Improving a minibinder against a DUF7344 domain-containing protein

The target is a DUF7344 domain-containing protein from Natrialbaceae: MNQGGNALLSALANRYSRSVIAYFRNTTEDHTSVDDIAAVLARRDHADETQIGIRLHHVVLPKLDAVGIVDYDSRTKTVRYHGHSQLEHLEESLFEFGSKVSRRSE

The starting binder is: PPPSRESLERELRALLEERRRLERQRRELRERFRRGSISPSDFRSNMMIVFFALLEADREIEQVRRALA

Here is the predicted structure of the unmutated complex.
């Protein structure tokens, strides 16, 4: 009886999947564009925004869509966040590495 | 466009830091479980993510090292 739970937990293996969840947990918006997410994550991770956008569009967001965490419209590159009840049981620190990069101290 | 050497080197450093962070999280989860401050079910779920994340990080590290070679 772990098929759905294991698929969700496996989808969170990718650091950008966890970063997308962290993004939505740290904003009041439940929807945005891939470009907006990529810009934020590139700044937080000191990484190439174009490469992040490519990974989000082709890999990360389709996986999160498949497990029901987001609705991803690949045509318009828009993301709506729904979350998932199983995320409530996960330690906050799993989703904090992006916020450490973007925060000023403490 | 293909990533630059500088971009690959930054990514490698970030992946190594992520791997260290995951190893610390694994130790912390085990300590919380030993103390009884996390339920067995929550411990299992969090440890599965850490396990899969470590495998993914190692796979990505290998990919970046191959690209830098």
């Amino acid at each position: 009886m772990n098929q759905g739970g294991n698929a969700l937990l496996s989808a969170l293996a990718n650091r950008y999947s966890r970063s997308v969840i962290a993004y939505f947990r740290n904003t009041t918006e439940d929807h945005t564009s891939v470009d907006d997410i990529a810009a934020v994550l590139a700044r937080r991770d000191h990484a190439d925004e174009t490469q992040i956008g490519i990974r989000l569009h082709h890999v990360v967001l389709p996986k999160l869509d498949a497990v029901g965490i987001v609705d991803y419209d690949s045509r318009t590159k828009t993301v709506r966040y729904h979350g998932h009840s199983q995320l409530e049981h996960l330690e906050e620190s799993l989703f904090e590495f992006g916020s450490k990069v973007s925060r000023r101290s403490e | 466009p293909p990533p630059s050497r500088e971009s690959l080197e930054r990514e490698l450093r970030a992946l190594l830091e992520e791997r260290r962070r995951l190893e610390r999280q694994r130790r912390e989860l085990r300590e919380r479980f030993r103390r009884g401050s996390i339920s067995p079910s929550d411990f299992r779920s969090n440890m599965m993510i850490v396990f899969f994340a470590l495998l993914e990080a190692d796979r990505e590290i290998e990919q970046v090292r191959r690209a830098l070679a």

All structures and binding outcomes here are computed rather than measured.

The first design changes P to S at position 1, R to M at position 21 and A to F at position 53. P1 grazes the target's Q51, R21 rests on its F97, and A53 on its A13. With these changes, predicted binding weakens sharply, and no reliable bound structure emerges. The bulky F53 may not fit where alanine did, but the three effects cannot be separated.

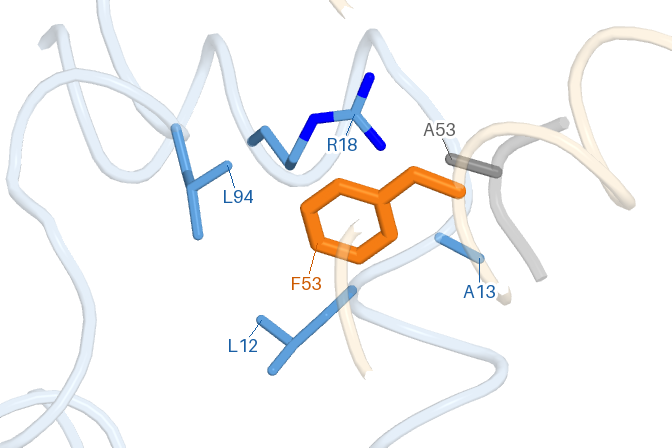
A to F at position 53 near target L12, A13, R18 and L94, with the old side chain gray, the new one orange and target residues blue. These views use one predicted model apiece and draw its polar contacts as dashes; the description keeps to bonds found in a majority of the models.

The next design changes E to I at position 56 and E to D at position 60. E56 lies against the target's A13, and E60 forms a salt bridge with its R55. With this pair, the modelled association seems to hold. I56 still meets A13, while the shorter D60 makes no lasting contact, suggesting that its bridge is dispensable or its loss offset. The starting binder remains the running best.

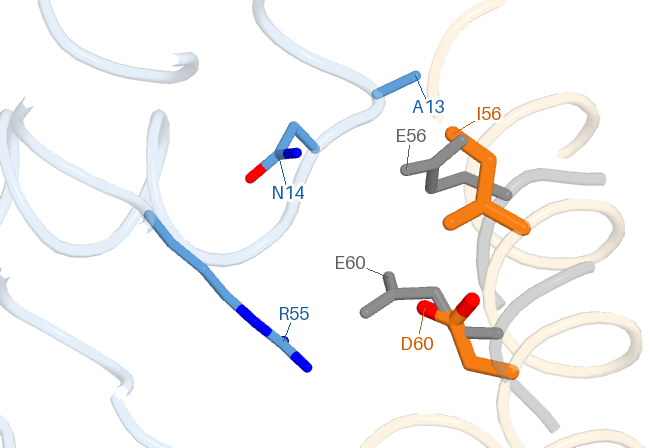
E to I at position 56 and E to D at position 60, with target A13, N14 and R55.

Next come L to Y at position 15 and R to I at position 32. L15 leans on the target's R15, and R32 pairs with its E91. The resulting binder is predicted to be tighter than the running best, and both changes carry forward. Y15 stays against R15, I32 replaces the salt bridge with packing on E91, and the binder's E56 now meets target N14. Better packing may explain the gain, though neither change can be credited alone.

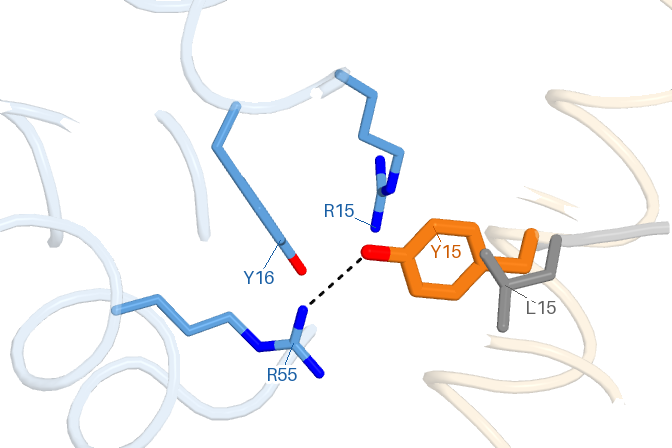
L to Y at position 15, with target R15, Y16 and R55.

Position 15, where tyrosine lies against the target's R15, now goes from Y to K. With lysine in place, the binder is expected to underperform the running best by far. K15 finds no stable contact and the binder shifts, losing its R10 hydrogen bond to the target's H46 backbone, its E11 bridge to R55 and its A53 contact with A13. The nearby target arginines probably repel the positive charge. Y15 stays.

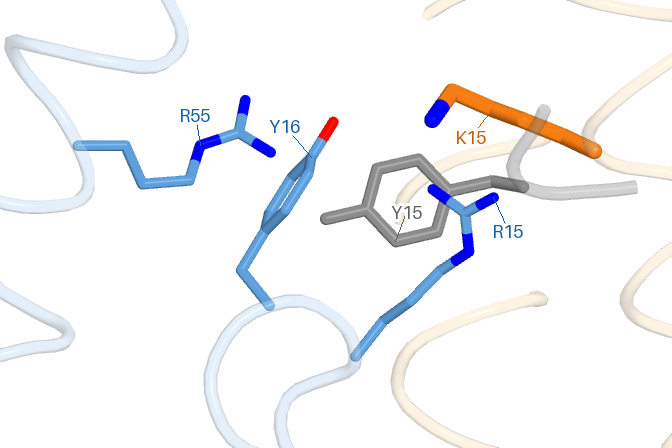
Y to K at position 15, with target R15, Y16 and R55.

Another design changes I to V at position 49, on the second helix, where isoleucine sits among the target's L9, L12, L90 and L94. With valine, computed binding improves, and this becomes the running best. V49 touches the same leucines, and the binder's F52 gains contact with target S10 and A13. Valine stays hydrophobic but is one carbon smaller, which may let the helix settle more comfortably.

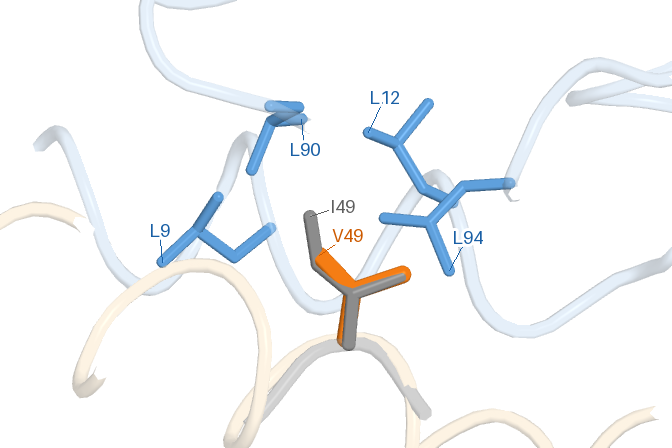
I to V at position 49, with target L9, L12, L90 and L94.

At position 18, E becomes D. The glutamate lies against the target's R15 and forms a salt bridge with its R18. With aspartate, the predicted association seems unchanged, so E18 stays. D18 preserves both interactions, suggesting that either acid serves. Elsewhere, the binder's R21 comes near the like-charged target R18, and its I38, V49 and F52 lose contact with E91, L9 and S10, respectively.

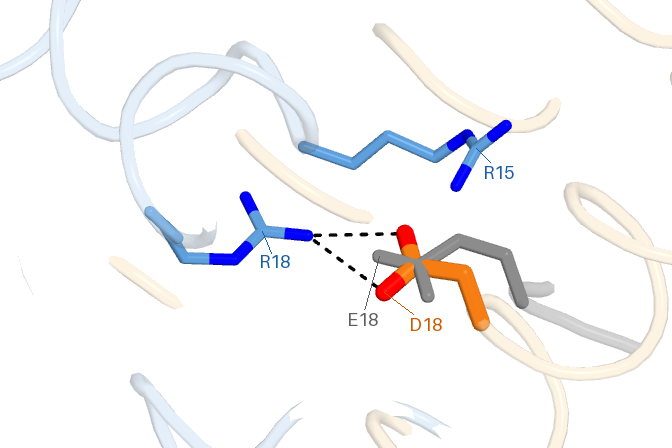
E to D at position 18, with target R15 and R18.

The following design changes S to E at position 45, where serine only brushes the target's L9 and L90. The result is predicted to be a much looser binder than the running best, and is set aside. No dependable bound structure is found. A larger, charged side chain probably fits poorly beside these leucines.

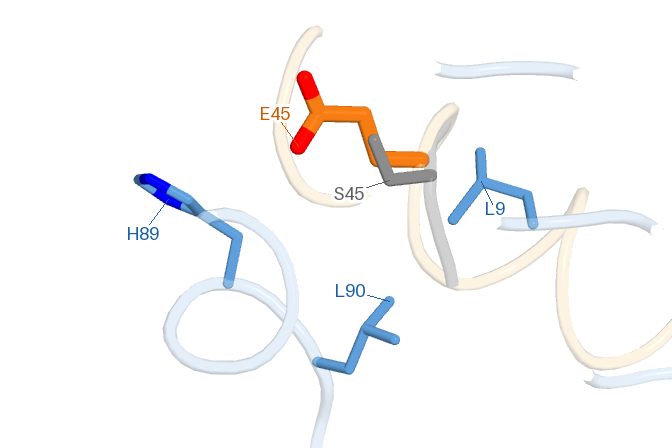
S to E at position 45, overlaid on the earlier design's pose, with target L9, H89 and L90.

At position 25, Q becomes N. The glutamine hydrogen bonds to the backbone of target S93 and rests on L94. With asparagine in place, the binder matches the running best in the prediction, and Q25 is retained. The shorter amide keeps the L94 contact but loses the hydrogen bond, which therefore seems to add little.

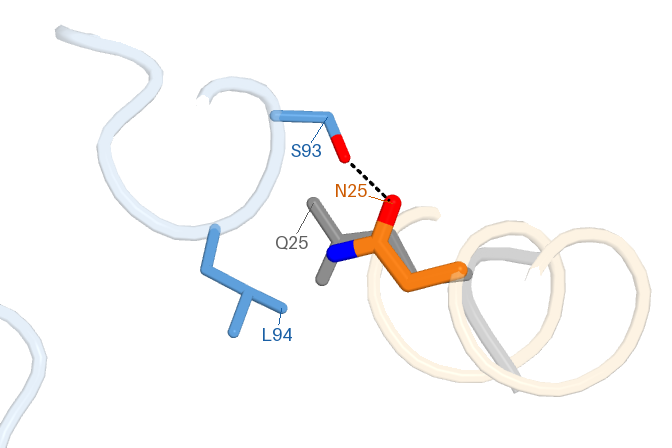
Q to N at position 25, with target S93 and L94.

Next is F to N at position 52, where the ring covers the target's L9, S10 and A13. With this change, predicted binding holds steady, and F52 stays. N52 only skims S10 and A13. The ring's contacts thus appear optional, and may not be what made V49 helpful.

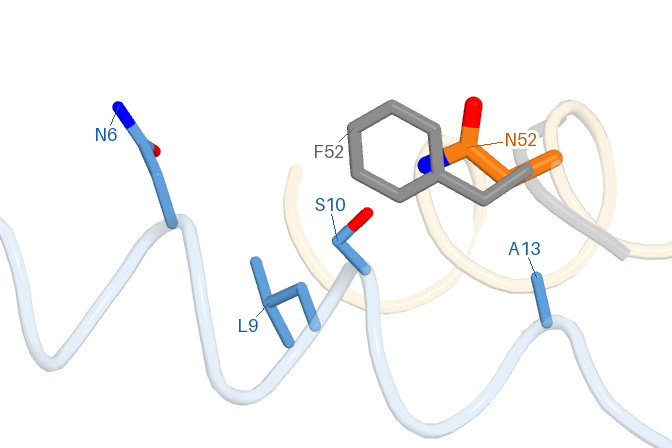
F to N at position 52, with target N6, L9, S10 and A13.

The same ring, lying on target L9, S10 and A13, is then changed from F to Y at position 52. With tyrosine, the modelled association again seems to hold. Y52 keeps those contacts, and its hydroxyl brings no evident benefit. The position looks tolerant, and the running best stands.

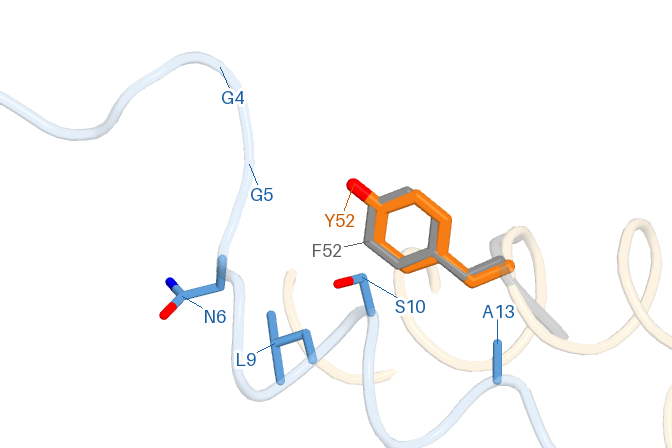
F to Y at position 52, with target N6, L9, S10 and A13.

A further design changes Y to L at position 15 and N to L at position 46. Y15 rests on the target's R15 and hydrogen bonds to its R55. N46 hydrogen bonds to the backbone of target H89 and E91 and lies against L90 and E91. This binder is predicted to be far looser than the running best, lacks a credible bound structure, and is dropped. The starting binder accommodated L15, so suspicion falls on L46, whose side chain cannot make hydrogen bonds, though it is not tested alone.

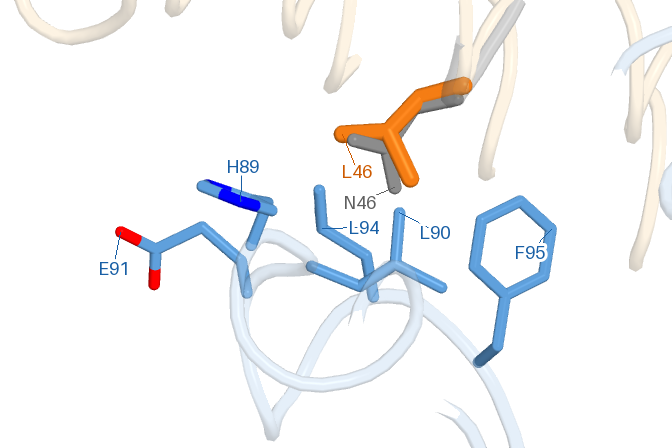
N to L at position 46, with target H89, L90, E91 and L94.

Now E becomes V at position 18, S becomes L at position 45, and F becomes Q at position 52. E18 engages the target's R15 and R18, S45 grazes L9 and L90, and F52 covers L9, S10 and A13. With these in place, the binder is computed to fall far short of the running best, with no reliable placement, and none is kept. Losing the acid at 18 or crowding position 45 could be responsible. Q52 is less suspect, since asparagine was tolerated there.

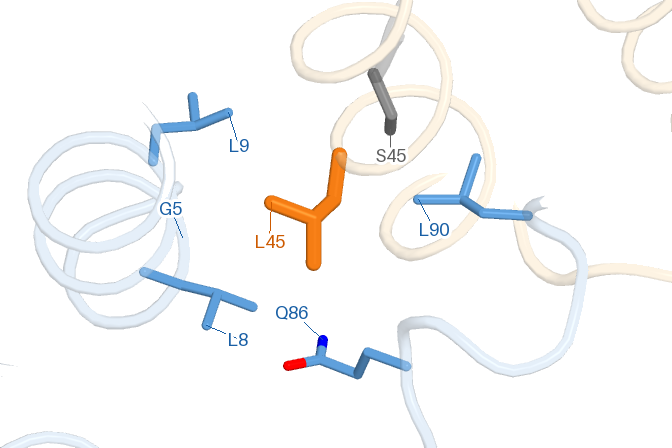
S to L at position 45, with target L8, L9, Q86 and L90.

At position 42, D becomes E. The aspartate lies against the target's H89 and hydrogen bonds to it. With glutamate, predicted binding weakens, so D42 stays. E42 hardly reaches H89, and the binder's I38 loses contact with target E91. The charge is the same, so the extra length probably spoils the hydrogen bond's geometry.

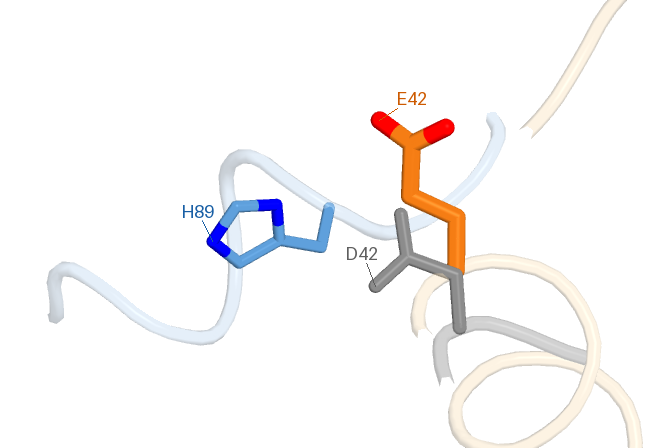
D to E at position 42, with target H89.

The next design changes R to K at position 10, E to Y at position 28 and S to T at position 45. R10 brushes the target's H46, E28 has no lasting contact, and S45 brushes L9 and L90. With all three, the computed association seems to hold, and the running best stands. K10, Y28 and T45 only graze H46, E91 and L90, respectively. New contacts from the binder's P3 and S7 to target Q51 and D48 may offset those lost from Q25, V49 and F52. Threonine seems small enough for position 45.

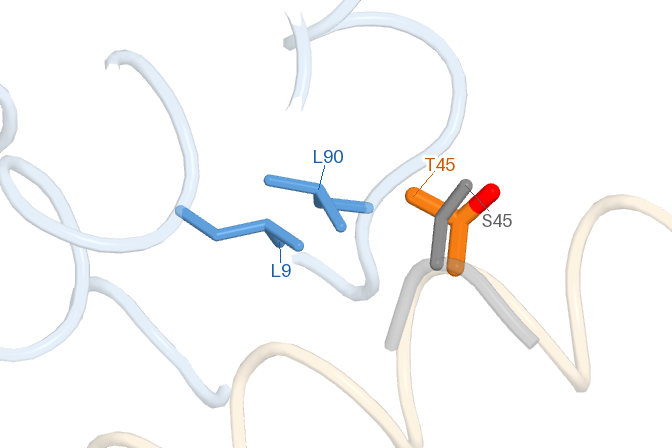
S to T at position 45, with target L9 and L90.

At position 48, where methionine rests on the target's L9, M becomes T. The resulting binder is predicted to be about as tight as the running best, which keeps M48. T48 still touches L9, so a long side chain seems unnecessary here.

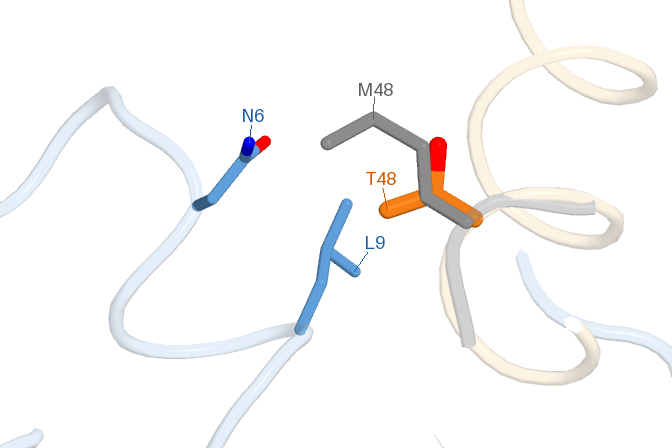
M to T at position 48, with target N6 and L9.

Another design changes Y to V at position 15, E to D at position 18 and Q to N at position 25. Y15 contacts the target's R15 and R55, E18 its R15 and R18, and Q25 its S93 backbone and L94. With these in place, the binder outperforms the running best in the prediction, and all three are kept. V15 rests on R15 without bonding to R55, D18 retains its contacts, and N25 hydrogen bonds to S93 and touches L94. The binder's E60 now bridges to target R15 and its R10 packs against H46, while I38, V49 and F52 each lose some contact. D18 and N25 were neutral individually, so the smaller V15 may be making room around the target's R15, but the combination could equally be responsible.

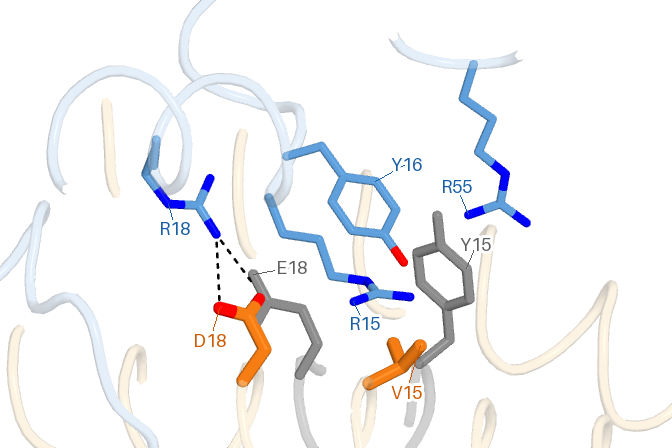
Y to V at position 15 and E to D at position 18, with target R15, Y16, R18 and R55.

This design is the best overall, and is predicted to bind far better than the start. It carries V15, D18, N25, I32 and V49: PPPSRESLERELRAVLEDRRRLERNRRELREIFRRGSISPSDFRSNMMVVFFALLEADREIEQVRRALA

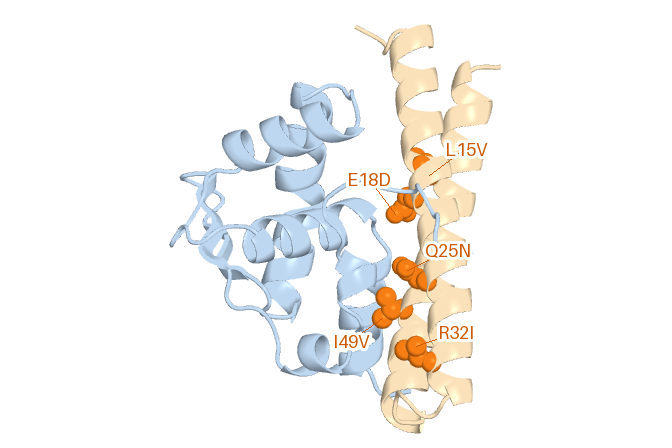
The final complex, with the target pale blue, the binder pale orange and side chains that differ from the start as orange spheres.

Against the target's arginines, the predictions favor acids around an uncharged packing residue: the binder's E11 pairs with R55, D18 with R18 and E60 with R15, while V15 lies on R15. Against the target's leucines, they favor a compact hydrophobic V49, with a small serine or threonine at position 45. Along target H89 to L94, they favor the short polar D42 and N46, an amide at position 25, and I32 resting on E91. Binder positions 48, 52 and 56 appear more forgiving.

The predictions argue against lysine at position 15, glutamate at 45 and lengthening the acid at 42. Less certainly, because these changes came in groups, they also discourage bulk at 45 or 53, removing the acid at 18, and giving up the hydrogen bonds that N46 makes to the target's backbone.